Mutations in a nanobody directed at a TlpA family disulfide reductase

The target is a TlpA family protein disulfide reductase from Carboxylicivirga.

Target sequence: MLAQEVENITISQLKERVAAGADTLYVINFWATWCHPCVEELPIFESDEVQQLGSNLKVLLVSLDFKSQKEKQLLPFLSKRQIKPEVVLLDERNPNEWIDKIDATWSGAIPATVVYHQKKKAFHEGEMDVPSLLELISNVQ

Starting nanobody (VHH), numbered sequentially along the chain: QVQLVESGGGLVQAGGSLRLSCAASGSTSGILRTGWYRQAPGKQRELVAAITSLGYIDYADSVKGRFTLSRDNAKNTVYLQMNSLKPEDTAVYYCNVLADRLYWGQGTQVTVSS

Backbone model:
């Protein structure tokens, strides 16, 4: 059984969602089912320490899995792992055009995490643990 | 760091075939995805085909059935076999590797004459 429906989303649509979110703290993680270090870090986003930050927290997992593999690979993965945060599938054709829209310092490697709160942004490329995620979040509060 | 060497481009008549190669060297153990993009004059760069570390392969709709992506892990090389070539396949083809960062090749020209 599938845990959730997965919307296809562009970076522009993602940014529109963040802008519309008022006081929401967005924690946005770029990952893929074929990225072993991405998968290993997923539990940190549901950790007690992160969830204790308040009811205005929104975690969004942005998958770089192929659109053609959504039904065969992504959705079964989400169901088997019982992934609870919202997952969206990135719908972008050219990495040279969208990676910079997230952060000019981003090489495009995953995992990568961006946090947004009230027009503040902080970005991290690479694996994290709970302390480093909390530090990243502190930069936008 | 990863270095990429692309080869196999050139001029071919419509209906012909070419095989592109992308050989990776250096710190190759962390490669998560390898693929080919192409850019025709005045157009946006677009995905042609890509293969992930787990063996999942995706093709652009415009090349399905004509192009085949394969991988030789011993040589860290990905091949794009391009059959039934059309003039609209004319473009610079770029190898792209996702690893510790995103790497691009310098590009190889493919020109398909009518």
């Amino acid at each position: 059984m599938l845990a959730q429906e997965v919307e296809n989303i562009t970076i522009s649509q993602l940014k529109e969602r963040v802008a519309a979110g008022a006081d929401t703290l967005y924690v946005i993680n770029f990952w893929a089912t074929w990225c072993h270090p991405c998968v290993e870090e997923l539990p940190i986003f549901e950790s007690d320490e992160v969830q204790q930050l308040g009811s205005n927290l929104k975690v969004l997992l942005v998958s770089l899995d192929f659109k053609s593999q959504k039904e065969k690979q992504l959705l079964p993965f989400l169901s088997k792992r019982q992934i609870k945060p919202e997952v969206v599938l990135l719908d972008e054709r050219n990495p040279n055009e969208w990676i910079d829209k997230i952060d000019a310092t981003w090489s495009g490697a995953i995992p990568a995490t961006v946090v947004y709160h009230q027009k503040k942004k902080a970005f991290h490329e690479g694996e994290m643990d709970v302390p480093s995620l909390l530090e990243l979040i502190s930069n936008v509060q | 760091q990863v270095q990429l060497v692309e080869s196999g481009g050139g001029l071919v008549q419509a209906g012909g075939s070419l095989r592109l190669s992308c050989a990776a060297s250096g710190s190759t153990s962390g490669i998560l995805r390898t693929g080919w993009y192409r850019q025709a004059p005045g157009k946006q760069r677009e995905l042609v085909a890509a293969i992930t570390s787990l063996g999942y392969i995706d093709y652009a709709d415009s090349v399905k059935g004509r192009f085949t992506l394969s991988r030789d892990n011993a040589k860290n090389t990905v091949y794009l076999q391009m059959n039934s070539l059309k003039p609209e396949d004319t473009a610079v083809y770029y190898c792209n590797v996702l690893a510790d960062r995103l790497y691009w090749g310098q590009g190889t020209q493919v020109t398909v004459s009518s």

All structures and binding effects described here are computed predictions, not measurements.

The first trial takes the starting design as the reference and introduces L32D in CDR1, where Leu32 rests against the target's Trp34 and Cys35. The predicted consequence for binding is a large loss. The variant cannot be placed reliably on the target, plausibly because a carboxylate is costly to bury against these nonpolar side chains.

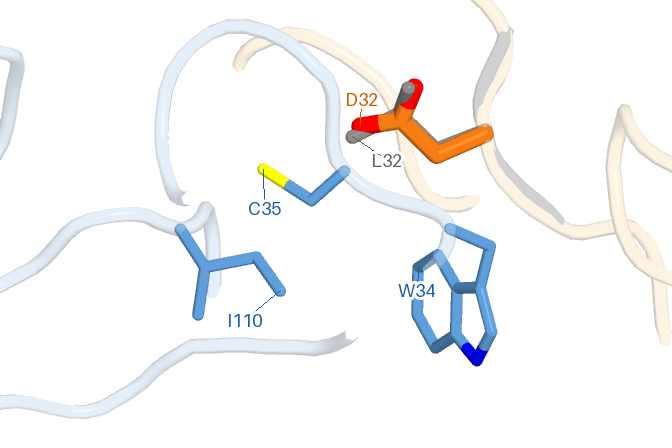
L32D laid onto the earlier pose, with the old side chain gray, the new one orange, and target Trp34, Cys35 and Ile110 blue. Dashes in these pictures mark polar contacts in a single prediction; some don't hold up in repeat predictions, and the text doesn't count them.

L102H alters a CDR3 leucine that touches target Pro95 and shares a backbone hydrogen bond with target Ser107. This variant is predicted to bind far worse. No dependable binding arrangement emerges, and a polar ring may be a poor substitute for leucine beside the proline.

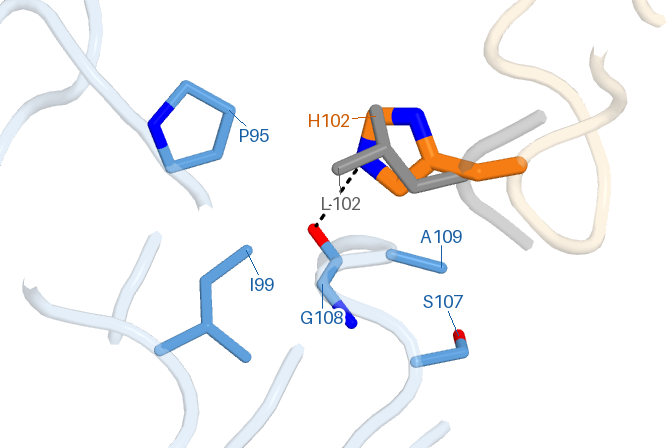
L102H near target Pro95, Ser107 and Ala109.

L102T puts a small hydroxyl-bearing residue in place of the same leucine. Predicted affinity falls sharply. Thr102 lies against target Ser107 and hydrogen-bonds to the backbone there and at Ala109, but the nanobody shifts: its Arg33 and Ala50 leave target Phe66, and its Asp58 loses a hydrogen bond to target Ser68. The local gains apparently fail to repay these distant losses.

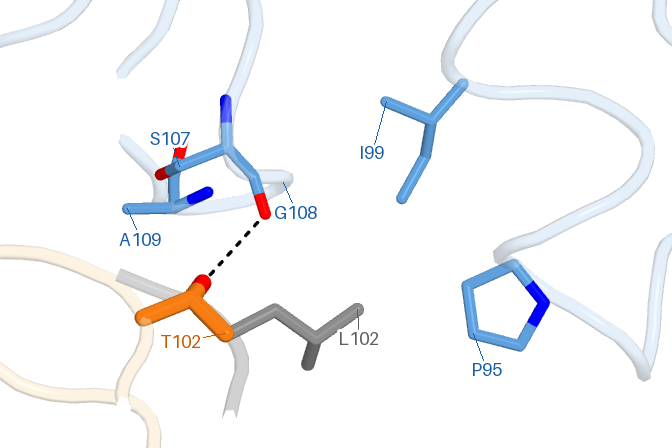
L102T near target Pro95, Ser107 and Ala109.

In CDR2, Y56H replaces a tyrosine that lies against target Phe66 and Gln73 and hydrogen-bonds to the latter. The computed result is a large loss of binding. The model settles on no clear complex; the shorter ring may be unable to reproduce the tyrosine's interactions.

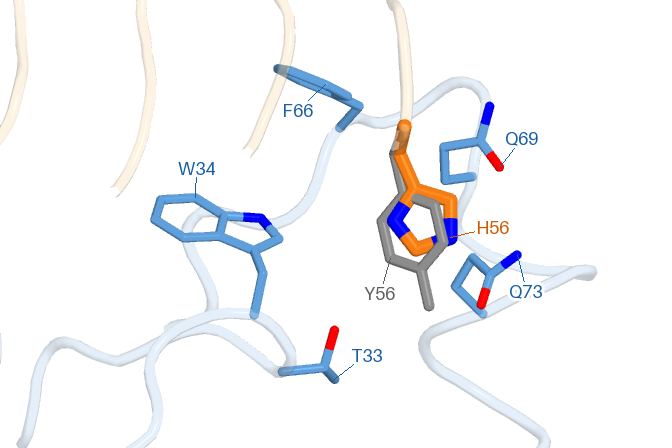
Y56H laid onto the earlier pose, with target Phe66, Gln69 and Gln73.

D58N removes the charge from a CDR2 aspartate that contacts target Phe66 and hydrogen-bonds to target Ser68. The variant is expected to bind much more weakly, and its placement is uncertain. Since the two side chains are nearly the same size, the carboxylate may matter as the stronger hydrogen-bond acceptor.

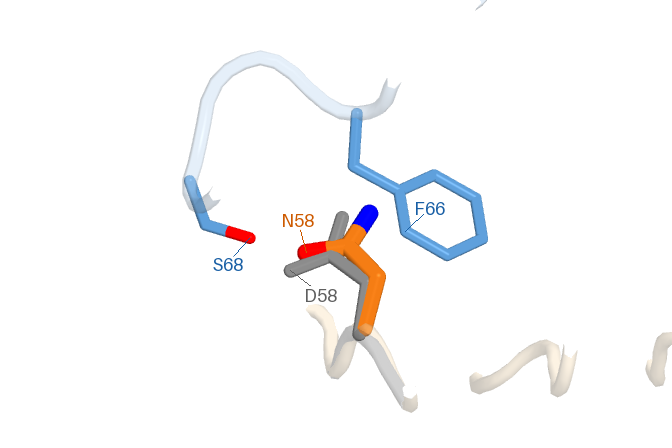
D58N laid onto the earlier pose, with target Phe66 and Ser68.

T52V exchanges a hydroxyl for a methyl group in CDR2, where Thr52 meets target Trp34 and Phe66. Modelled affinity drops steeply, with no reliable complex. Valine preserves the shape, which suggests a role for the hydroxyl, although the contacts do not reveal one.

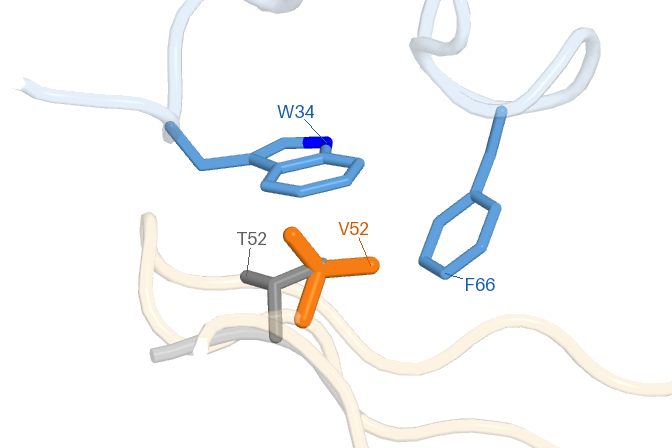
T52V laid onto the earlier pose, with target Trp34 and Phe66.

L32I substitutes an isomer for the leucine beside target Trp34 and Cys35. The predicted effect is a large loss, and no trustworthy orientation is found. Hydrophobicity alone therefore seems insufficient here, and branching closer to the backbone may spoil the fit.

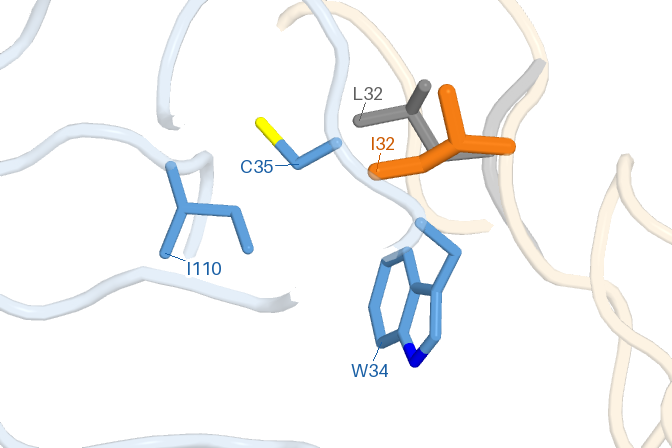
L32I laid onto the earlier pose, with target Trp34, Cys35 and Ile110.

S53Y places an aromatic ring in CDR2, where Ser53 hydrogen-bonds to the backbone of target Trp34. This variant is predicted to bind far worse and has no well-defined position on the target. Tyrosine probably carries its hydroxyl too far out to make the same bond.

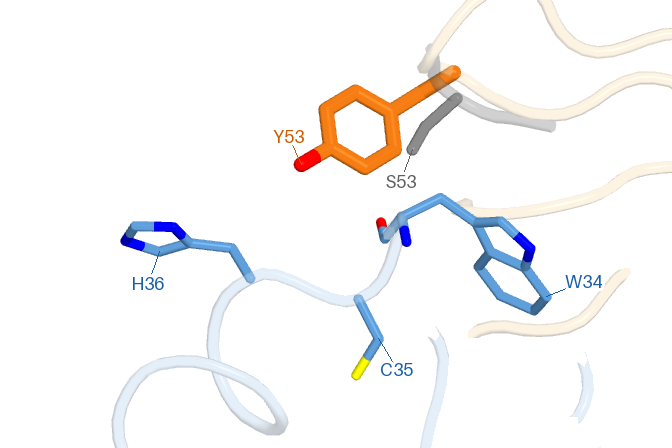
S53Y laid onto the earlier pose, with target Trp34, Cys35 and His36.

Y56N, still made on the starting design, substitutes a small amide for the tyrosine that contacts target Phe66 and Gln73. Predicted affinity rises, and the variant becomes the reference. Asn56 only grazes target Phe66, Gln69 and Gln73, so the contacts explain neither the gain nor the contrast with histidine. A compact amide may simply be easier to accommodate beside the glutamines.

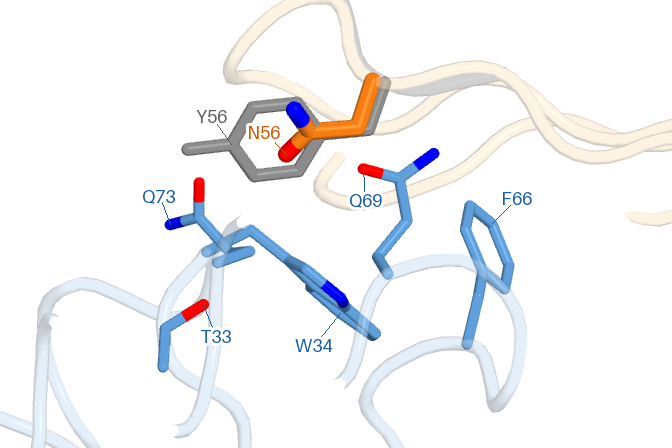
Y56N near target Phe66, Gln69 and Gln73.

With Y56N carried forward, R101Y changes a CDR3 arginine that only brushes target Ser107 and Ala109. The calculation shows essentially no difference in binding, and the mutation is not kept. Tyr101 settles against target Ser107, binder Gln44 gains contact with target Glu97, and the backbones of binder Arg45 and Leu102 hydrogen-bond to target Asn94 and Ser107, respectively. Added contacts thus need not raise predicted affinity.

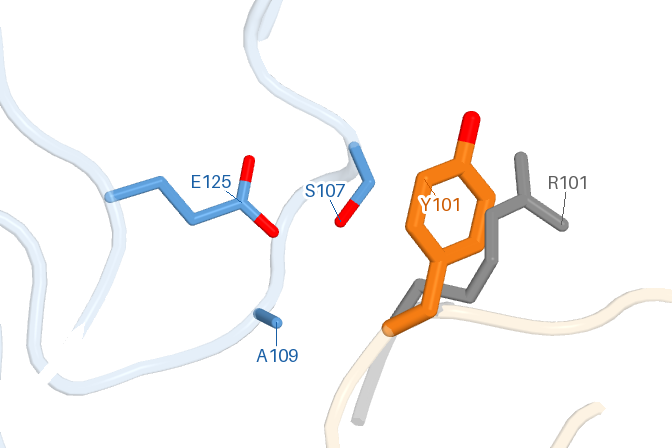
R101Y near target Ser107, Ala109 and Glu125.

L54F enlarges a CDR2 leucine that leans on target Trp34. The variant is predicted to bind worse. The nanobody docks differently, with Phe54 against the target's Leu25, His117, Ile137, Val140 and Gln141 and its backbone hydrogen-bonded to the target's own Asn56. The move suggests that the original site accommodates the ring poorly.

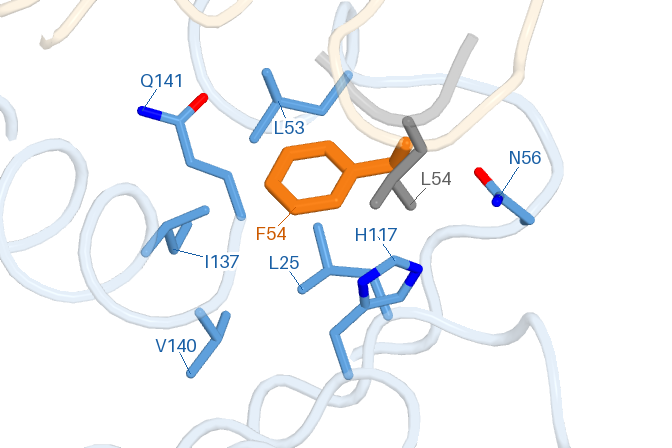
L54F with the old binder laid onto the new pose, near target Leu25, His117, Ile137, Val140 and Gln141.

L102I alters a leucine that, in the current reference, lightly touches target Pro95, Ile99 and Ser107 through Ala109. Computed affinity falls. Ile102 fits against target Gly108 and Ala109, and binder Gln44 gains contact with target Glu97, none of which explains the decline. Like threonine, isoleucine branches near the backbone, which may not suit this part of CDR3.

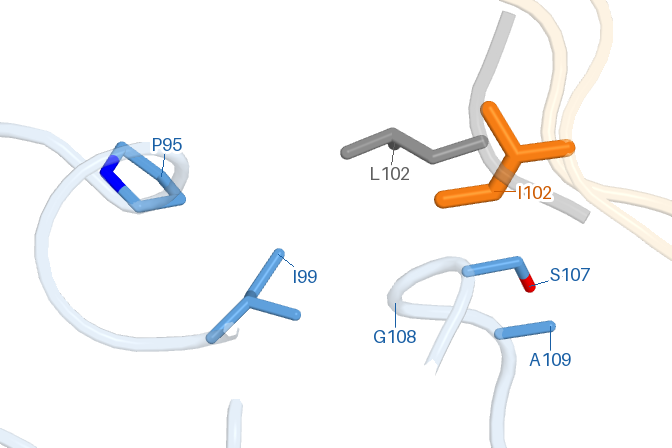
L102I near target Pro95, Gly108 and Ala109.

L54W replaces the leucine on target Trp34 with tryptophan. The predicted consequence is a large loss of binding, with no credible docking. Together with L54F, this suggests that the position has little room for aromatic bulk.

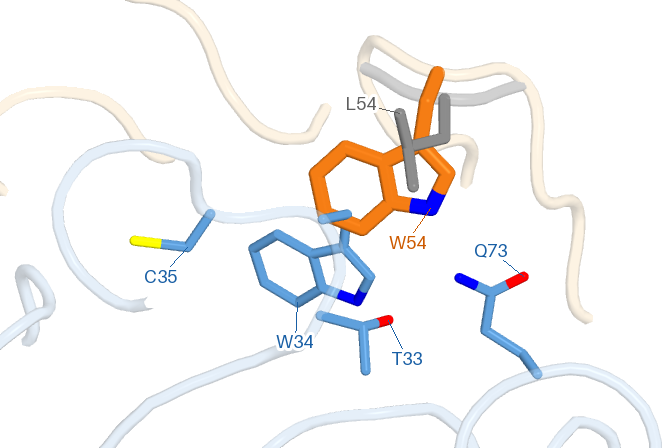
L54W laid onto the earlier pose, with target Thr33, Trp34 and Cys35.

L32R introduces a long, positively charged side chain where leucine meets target Trp34 and Cys35. The variant is expected to bind far worse, and the complex is poorly defined. Charge of either sign appears ill suited to this nonpolar contact.

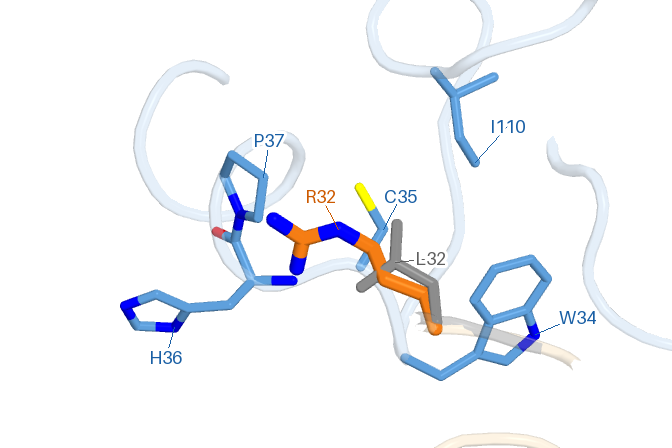
L32R laid onto the earlier pose, with target Trp34, Cys35, His36 and Pro37.

L32I is next tried alongside Y56N, with Leu32 still against target Trp34 and Cys35 in the reference. Predicted affinity again falls sharply, without a reliable placement. The same result in both backgrounds supports a preference for leucine's particular shape.

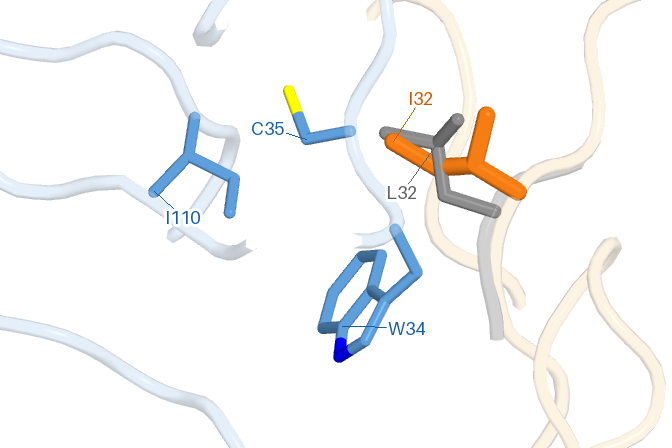
L32I near target Trp34, Cys35 and Ile110.

L98M changes a CDR3 leucine in contact with target Trp34, Ala109 and Ile110. The predicted effect on binding is a gain, and the variant becomes the reference. Met98 keeps the same partners, while binder Arg101 now contacts target Ser107, and binder Leu102 gains a backbone hydrogen bond to that serine and contact with target Gly108. The flexible, unbranched methionine may let CDR3 settle closer to this target loop.

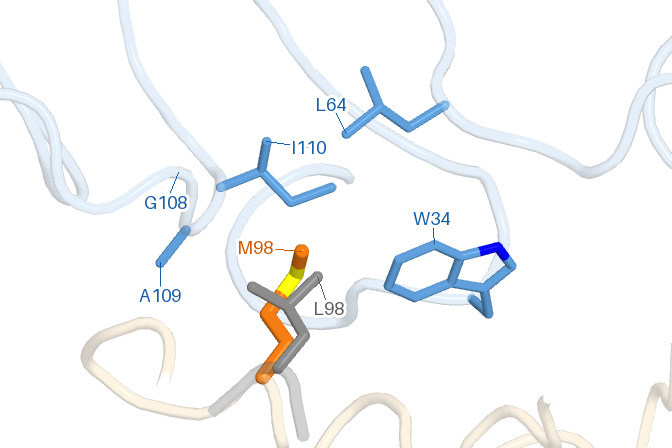
L98M near target Trp34, Ala109 and Ile110.

The best design overall carries Y56N and L98M. It is predicted to bind far better than the starting nanobody, and its interface is modelled with confidence.

Final sequence: QVQLVESGGGLVQAGGSLRLSCAASGSTSGILRTGWYRQAPGKQRELVAAITSLGNIDYADSVKGRFTLSRDNAKNTVYLQMNSLKPEDTAVYYCNVMADRLYWGQGTQVTVSS

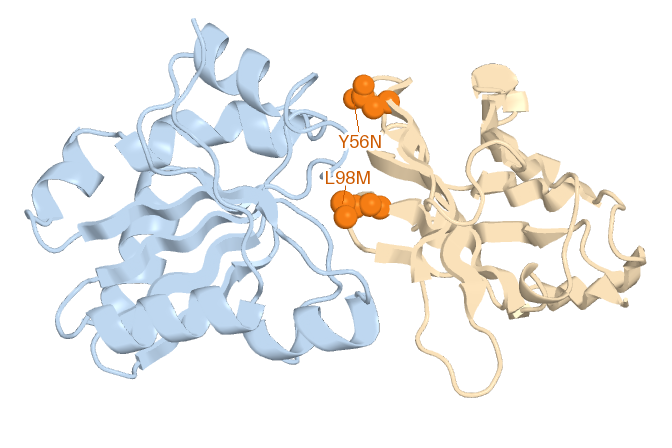
The final complex, with the target pale blue, the binder pale orange, and the Y56N and L98M side chains as orange spheres.

The predictions favor a binder that surrounds target Trp34 with Leu32, Arg33, Thr52, Leu54 and a flexible, nonpolar Met98, while a small Ser53 hydrogen-bonds to the tryptophan's backbone. Binder Ala50, Thr52 and Asp58 cover target Phe66, and the aspartate also bonds to target Ser68. Binder position 56 prefers a small amide, which in the final complex lies against target Gln69 as the backbone of binder Ile57 bonds to that glutamine. In CDR3, Arg101 and Leu102 hold the target loop around Ser107. The framework contributes contacts that no mutation tested: Tyr37 and Trp104 against target Pro95, a hydrogen bond from Gln44 to target Glu97, and a salt bridge from Glu46 to target Arg93.

On the binder, the predictions disfavor charge at position 32, aromatic rings at 53 and 54, histidine at 56 and 102, and branching near the backbone at 32 and 102. They also favor keeping the hydroxyl of Thr52 and the charge of Asp58, since even close chemical relatives are predicted to be costly there.